Nanobody substitutions against a ribonuclease P protein

The target is the protein component of ribonuclease P from Bacteroidales.

Target sequence: MANTLHKSERLDKKKVIEKMFSGGSRSFSVFPLRVVYLPVEEMEAPASILISVSKRRFKRAVKRNRVKRQIREAYRMNKHELLHVLEEKQCRLAIAFIYLSDQLVASSLVEERIKTALARIAENL

Starting nanobody, numbered sequentially rather than by an antibody scheme: QLQLVESGGGLVQAGGSMRLSCAASRNVEDYFMGWHRQAPGKQRELVAKIFDDLTYYADSVKGRFTISRDNTKNTVYLQMNSLKVEDTAVYYCAATDNEIGKTYWGQGTQVTVSS

Computed backbone of the complex, before any changes:
């Protein structure tokens, strides 16, 4: 199950948003994503993610869920190097991916952008 | 340079409502937009923040204040309801580019809540 995404790797949206905006977070953009991340003190998994796709970008839930699935799949398949670095440094991260495009994009583009984002996070730990 | 101009402040009775506006000189869709306030003799504190549709509120204002944005007007709003005397402060609009760690500030607008 090396590429699974367990419930412990998913964030409670309300708690994460409160922490991410209260201070101590870092962020950057890798279009079509805005990436926000911060260390957390206690969490079962080394990293947990939140995916946000606004109703302003897509009014239809089917499109929003398609984008969320694209991002979740890309993370699931590419998280392992980041998780290794987190375990090595004994830290835990909360990560939010915020979709910034009004257009659907190919899954391969989402995956390339997620790979870039995760590498950038790992380099700045 | 990004410029931010606050408006909408003034005098209001406790229990009343007021809406602040923050007009940006250009598109701020990629910024974390927020409102801070500074009461006399106190440090400036974060009140509310917004990015896309995600919002944050300080505990002292939850349920009473609402942050919103209109990207077509490059404007961010703070709706303040059920105002209390302790809400008296200068309110500042802020735009943060977390990628470079830079925050742009407006000049502030005074909000005074009388009992």
């Amino acid at each position: 199950m090396a590429n699974t995404l367990h419930k412990s790797e998913r964030l409670d949206k309300k708690k994460v948003i409160e922490k991410m905006f209260s201070g101590g977070s870092r962020s950057f953009s890798v279009f079509p994503l805005r990436v926000v991340y911060l260390p957390v003190e206690e969490m079962e998994a080394p990293a947990s993610i939140l995916i946000s796709v606004s109703k302003r970008r897509f009014k239809r839930a089917v499109k929003r869920n398609r984008v969320k699935r694209q991002i979740r799949e890309a993370y699931r398949m590419n998280k392992h190097e980041l998780l290794h670095v987190l375990e090595e440094k004994q830290c835990r991260l909360a990560i939010a991916f915020i979709y910034l495009s009004d257009q659907l994009v190919a899954s391969s583009l989402v995956e390339e952008r997620i790979k870039t984002a995760l590498a950038r996070i790992a380099e700045n730990l | 340079q990004l410029q931010l101009v606050e408006s909408g402040g003034g005098l209001v009775q406790a229990g009343g409502s007021m809406r602040l506006s923050c007009a940006a000189s250009r598109n701020v869709e990629d910024y974390f937009m927020g409102w801070h306030r500074q009461a006399p003799g106190k440090q400036r504190e974060l009140v509310a923040k917004i990015f896309d549709d995600l919002t944050y509120y300080a505990d002292s204002v939850k349920g009473r204040f609402t942050i919103s944005r209109d990207n077509t007007k490059n404007t961010v709003y703070l709706q303040m309801n059920s105002l209390k005397v302790e809400d008296t402060a200068v309110y500042y609009c802020a735009a943060t580019d977390n990628e470079i760690g830079k925050t742009y500030w407006g000049q502030g607008t005074q909000v005074t809540v009388s009992s």

Every structure and outcome described here is a computed prediction, and none rests on a binding measurement.

The first design makes L54→I + Y56→M in CDR2 of the starting nanobody, which serves as the template until a design outscores it. Binder L54 lies against target I17, F21, S52 and I98, and binder Y56 against target E18, F21 and S22. The pair scores below the template and is dropped. No reliable placement on the target emerges, so there are no new contacts to inspect. The altered branching at position 54 or the missing ring at 56 could spoil the fit around target F21, but their effects cannot be separated.

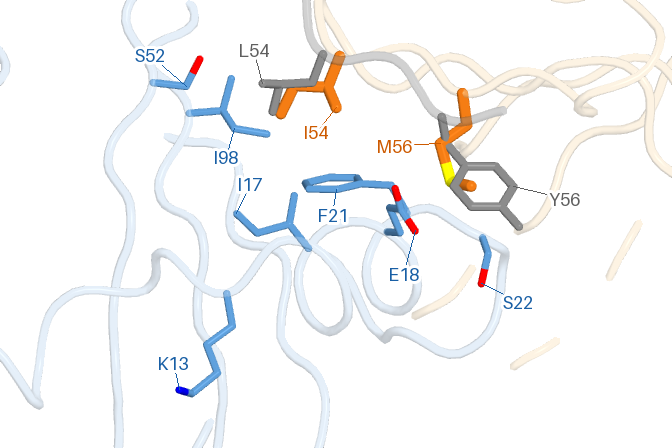
L54→I + Y56→M near target I17, E18, F21, S22 and I98, with old side chains in gray, new ones in orange and target residues in blue. Each close-up shows one of several predicted models, with close polar atoms joined by dashes; only those that persist from model to model count as bonds in the text.

The substitution L54→F puts an aromatic ring in place of the same leucine, among target I17, F21, S52 and I98. This design scores far above the template and replaces it. The phenylalanine keeps all the leucine's partners and also reaches target L50, although binder K49 and Y56 lose their packing against target F21. The larger, flat side chain probably fills a mostly hydrophobic patch that leucine only partly occupies.

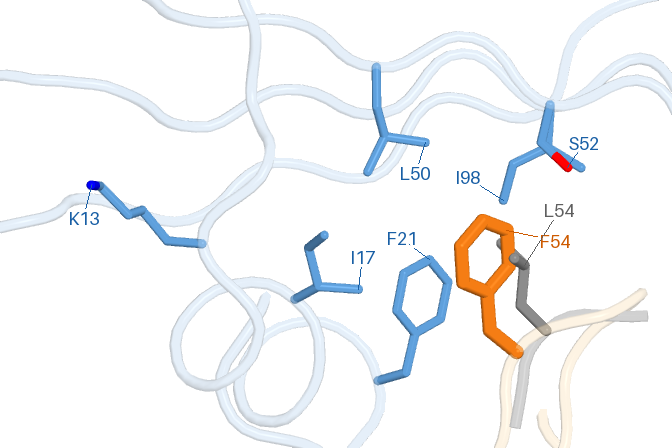
L54→F among target I17, F21, L50, S52 and I98.

Next comes K49→Q + D52→Y, again in CDR2. In the template, binder K49 rests on target S22, while binder D52 forms a salt bridge with target R56 and touches target I98. The result scores above the template, and both substitutions are carried forward. Q49 hydrogen-bonds to the backbone of target F21, and Y52 gives up the salt bridge to lie against target I98 and L100. Elsewhere, framework L46 meets target S22 and CDR3 gains hydrogen bonds to target S25 and R26, while binder D53 and F54 lose some packing. Either the glutamine's hydrogen bond or the tyrosine's wider nonpolar contact could account for the gain.

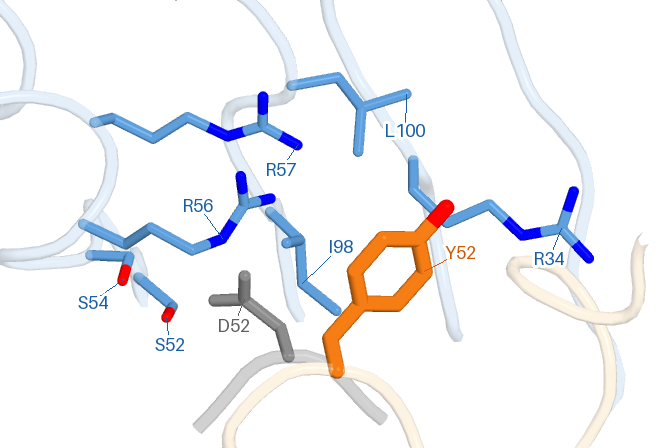
D52→Y beside target R56, R57, I98 and L100.

In Y56→F + N98→I, the binder exchanges a tyrosine that touches target S22 and a CDR3 asparagine that packs against and hydrogen-bonds to target S25 and R26. The design scores far below the template, and its binding arrangement is uncertain. Both substitutions remove polar groups from residues facing a polar stretch of the target, and a branched isoleucine may also crowd the target backbone. Neither can be blamed alone.

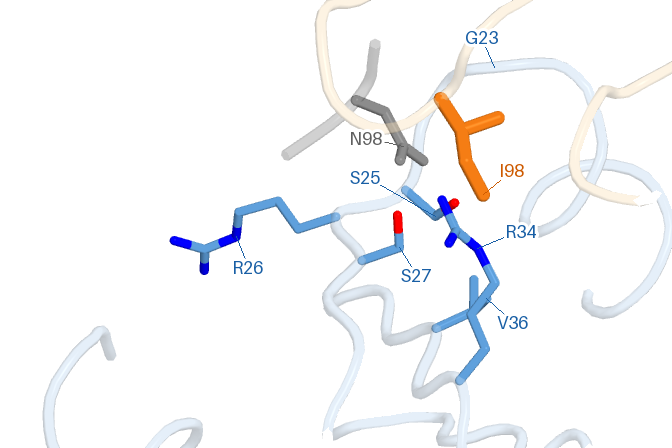
N98→I beside target S25, R26 and S27.

The pair D30→T + E99→Y replaces two acidic binder residues. D30 in CDR1 only grazes target R34. E99 in CDR3 forms a salt bridge with target R120, lies against target F28 and makes a backbone hydrogen bond to target R26. Together the substitutions score below the template. T30 gains a backbone hydrogen bond to R34, whereas Y99 retains only the contact with F28. The lost polar interactions at position 99 are the likely cost.

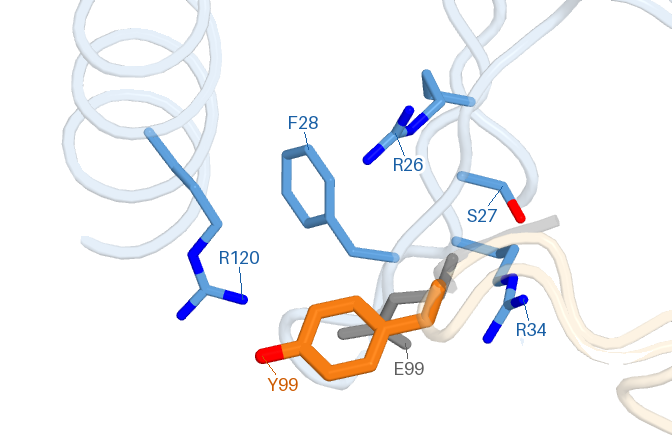
E99→Y near target R26, F28 and R120.

Another design combines F54→V + I100→E. Binder F54 sits against target F21, L50, S52 and I98, while binder I100 has no lasting contact with the target. It scores far below the template and yields no dependable model of the complex. Valine is probably too short to span the surface that the ring covers, though a penalty from the added charge cannot be excluded.

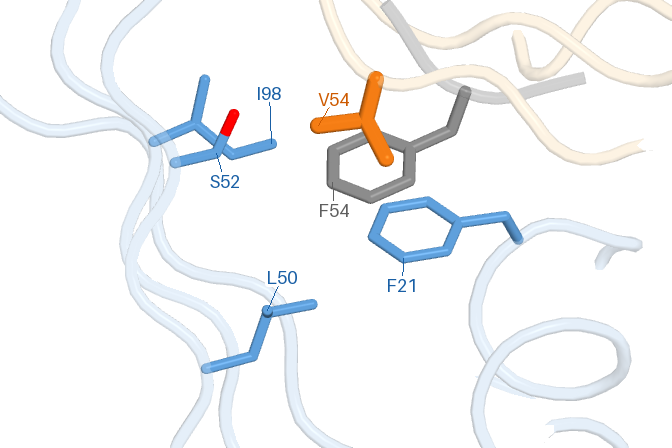
F54→V among target F21, L50, S52 and I98.

With D53→E, a binder side chain that hydrogen-bonds to target S54 grows by one methylene and keeps its charge. The design scores about level with the template, which is retained. E53 rests against S54 without the hydrogen bond, and binder N98 picks up packing and a hydrogen bond at target S27. The site appears to tolerate either acid, perhaps because small losses and gains cancel.

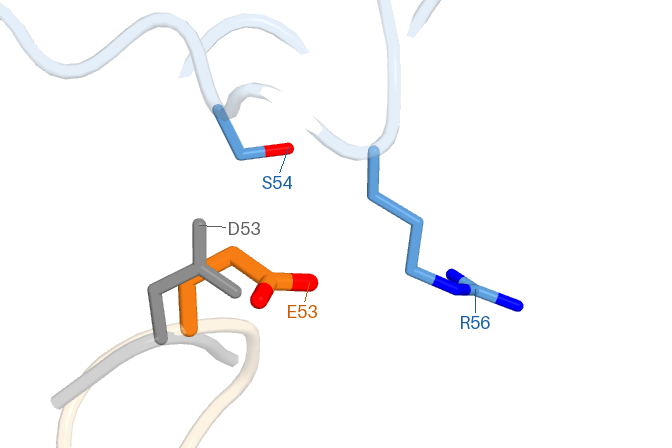
D53→E beside target S54 and R56.

The substitution F51→R replaces a CDR2 ring that contacts target F21, R34, V36 and I98. Arginine scores far below the template, and the nanobody cannot be placed with confidence. A plausible reading is that its charged group would be partly buried among nonpolar side chains, close to the like charge of target R34.

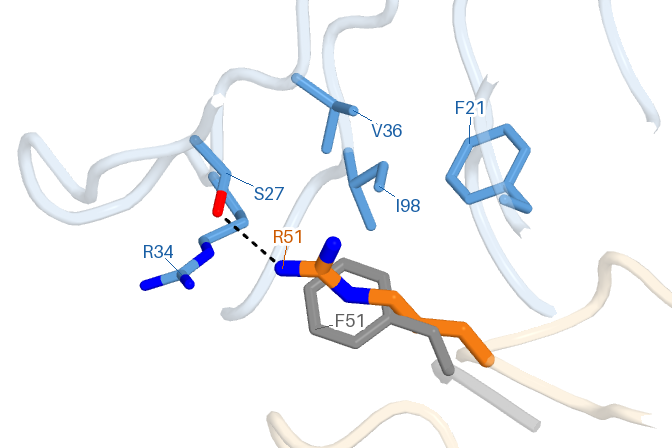
F51→R among target F21, R34, V36 and I98.

E99→Y is then made by itself, replacing the binder glutamate that engages target R26, F28 and R120. This design scores far below the template. The tyrosine again touches only F28, so aromatic packing seems a poor exchange for the salt bridge and backbone hydrogen bond. Because the drop is smaller when D30→T accompanies it on the same template, the threonine may offer some compensation in that pairing.

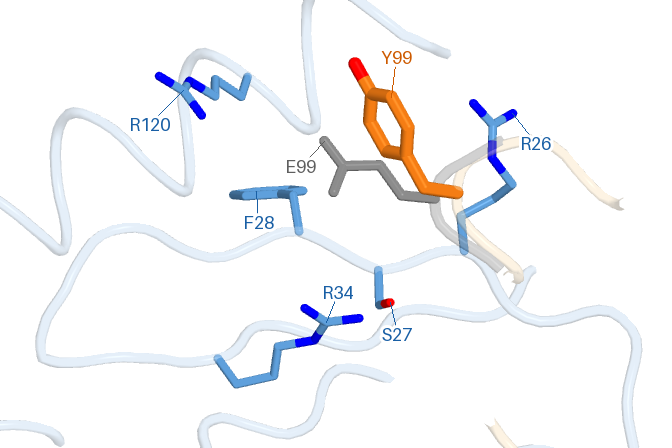
E99→Y with target R26, S27, F28 and R120.

G101→E adds an acidic side chain at a CDR3 position with no consistent target contact. The design scores roughly even with the template and is not adopted. E101 forms a salt bridge with target R26, but binder E99 loses its backbone hydrogen bond to that residue. One interaction may simply offset the other, and a surface ion pair often adds little once the cost of shedding water is paid.

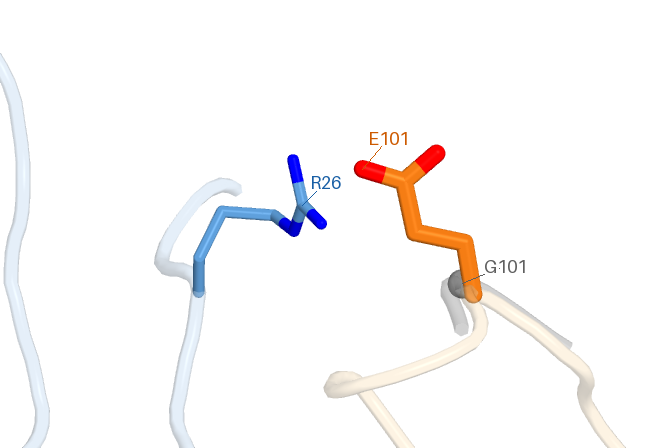
G101→E beside target R26.

F54→L restores the starting residue where the binder's ring meets target F21, L50, S52 and I98. The reversion scores far below the template. Leucine only brushes target M20, S52 and I98. Although binder D53 gains packing on target S54, binder Q49 loses its hydrogen bond to target F21, and binder E99 its salt bridge to target R120. These wider losses suggest that the ring both fills its own patch and helps seat the rest of the interface.

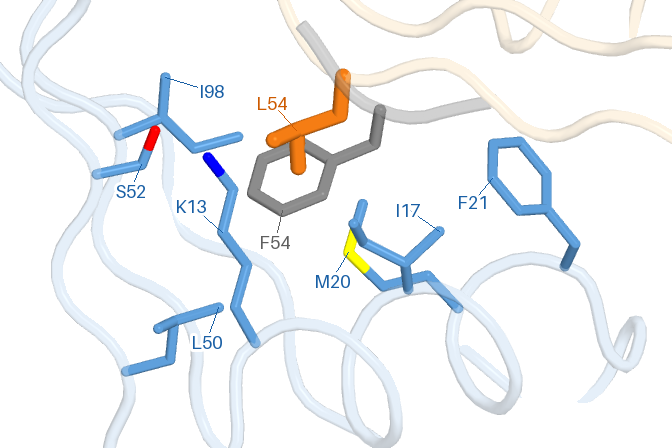
F54→L near target M20, F21, L50, S52 and I98.

The design F54→S + N98→S puts serine in place of both that ring and the binder asparagine that hydrogen-bonds to target S25 and R26. It scores far below the template, with no trustworthy bound arrangement. Given the behavior of leucine at position 54, a small polar residue facing the hydrophobic patch could explain the drop by itself. The effect of serine at binder position 98 remains unresolved.

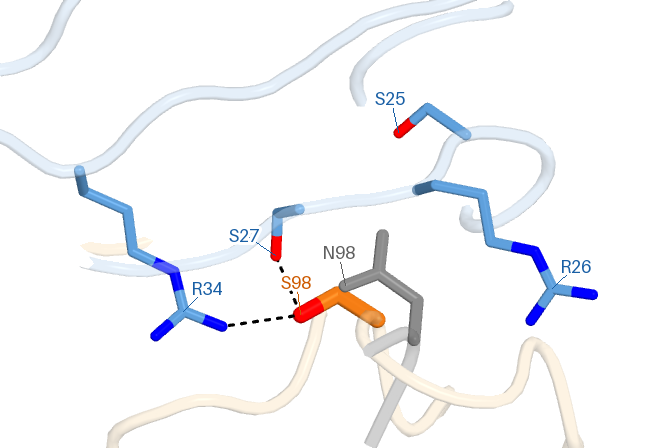
N98→S near target S25, R26, S27 and R34.

F51→H + F54→L alters two binder rings that share target F21 and I98, with F51 also touching target R34 and V36, and F54 target L50 and S52. The combination scores below the template. The nanobody shifts on the target, so that H51 contacts F21 and hydrogen-bonds to R34, while L54 lies against F21 and I98. Binder D30 gains a salt bridge to R34, but binder Y52 leaves target I98 and binder D53 loses its hydrogen bond to target S54. The loss is smaller than with F54→L alone, so histidine may support an alternative seating that partly accommodates leucine.

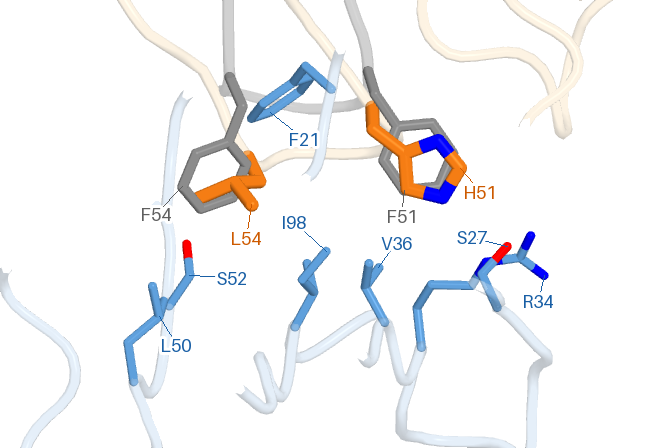
F51→H + F54→L among target F21, R34, V36, L50 and I98.

D53→I exchanges the binder aspartate that hydrogen-bonds to target S54 for a branched hydrocarbon. Here the design scores below the template. Isoleucine makes only glancing contact with target S52 and S54, and binder N98 loses its packing against target R26. Since glutamate also gives up the hydrogen bond with no evident penalty, the more likely requirement is polarity or negative charge near target S54 and R56.

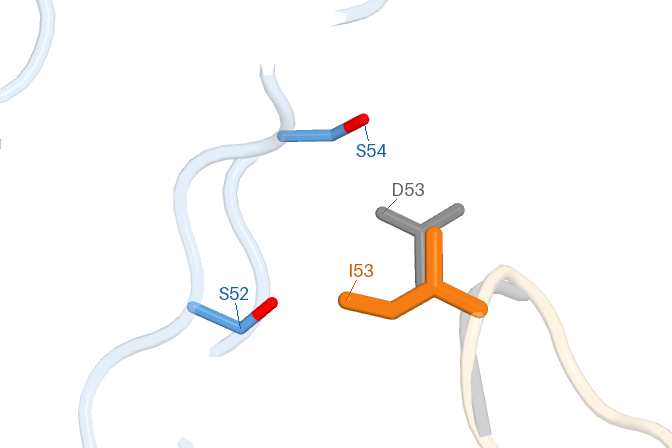
D53→I beside target S52 and S54.

N98→G removes the side chain from the CDR3 residue that packs against and hydrogen-bonds to target S25 and R26. The design scores above the template and takes its place. Binder G98 makes a backbone-to-backbone hydrogen bond with target S27. In CDR1, D30 gains packing and a salt bridge with target R34, and F32 reaches target S27, while binder E99 loses contact with target F28. Glycine's small size and conformational freedom probably let the two main chains pair more closely, which appears to outweigh the asparagine's contacts.

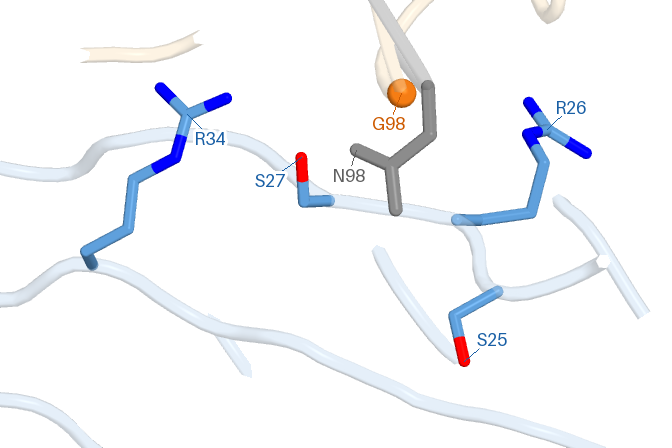
N98→G beside target S25, R26, S27 and R34.

In F51→L + Y56→Q, the binder exchanges the ring that contacts target F21, R34, V36 and I98, and the tyrosine that now rests on target E18 and S22. The pair scores far below the template. L51 keeps only F21, and Q56 only E18. Binder F32 moves from target S27 to G23, binder Q49 trades its hydrogen bond for packing on target S22, and binder D30 loses its salt bridge. Reduced aromatic coverage probably loosens the interface, though the share of each substitution is unknown.

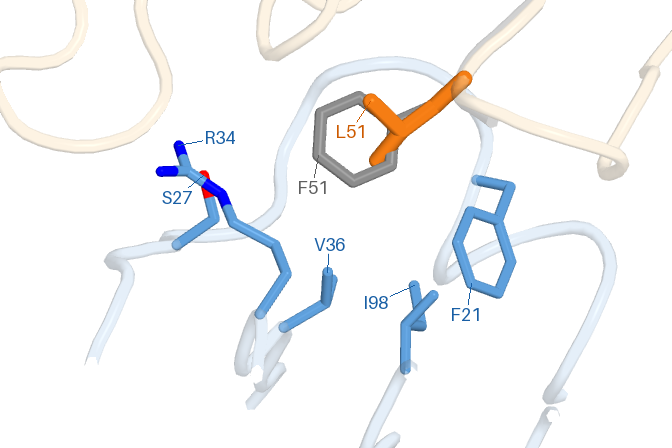
F51→L among target F21, S27, R34, V36 and I98.

The best design overall carries K49→Q + D52→Y + L54→F + N98→G. It scores far above the starting nanobody, and its interface is predicted with confidence.

Final sequence: QLQLVESGGGLVQAGGSMRLSCAASRNVEDYFMGWHRQAPGKQRELVAQIFYDFTYYADSVKGRFTISRDNTKNTVYLQMNSLKVEDTAVYYCAATDGEIGKTYWGQGTQVTVSS

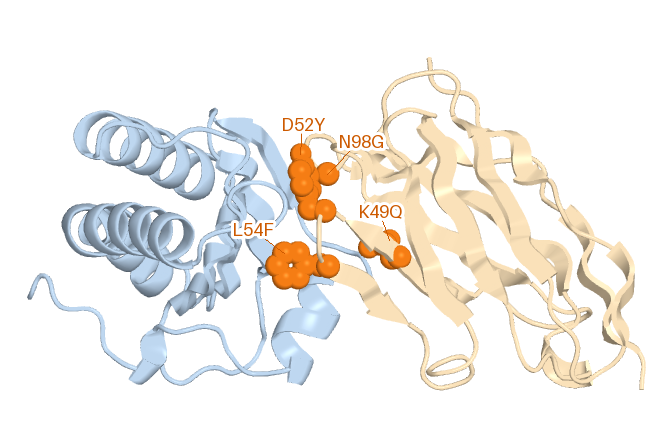
The final complex, with the target in pale blue, the binder in pale orange and the side chains that differ from the start as orange spheres.

The predictions favor a binder that covers the hydrophobic surface around target F21 and I98 with aromatic side chains from CDR2. The clearest preference is for phenylalanine at binder position 54, where it reaches target L50. Binder F51 extends the cover toward target R34 and V36, alongside binder F32, which is never varied. Binder Y52 and Q49 are favored as a pair, the ring lying on target I98 and L100 and the amide bonding to the backbone of target F21.

Around this core, the predictions favor glycine at binder position 98, for main-chain pairing with target S27, and glutamate at 99, facing target R120. Either acid suits binder position 53, while an extra acid at 101 brings no clear benefit. The changes to avoid are a smaller side chain at binder position 54, arginine at 51, a hydrophobic residue such as isoleucine at 53, and tyrosine in place of the acid at 99. Binder Y56 is also best kept against target E18 and S22, although its replacements appear only alongside other substitutions.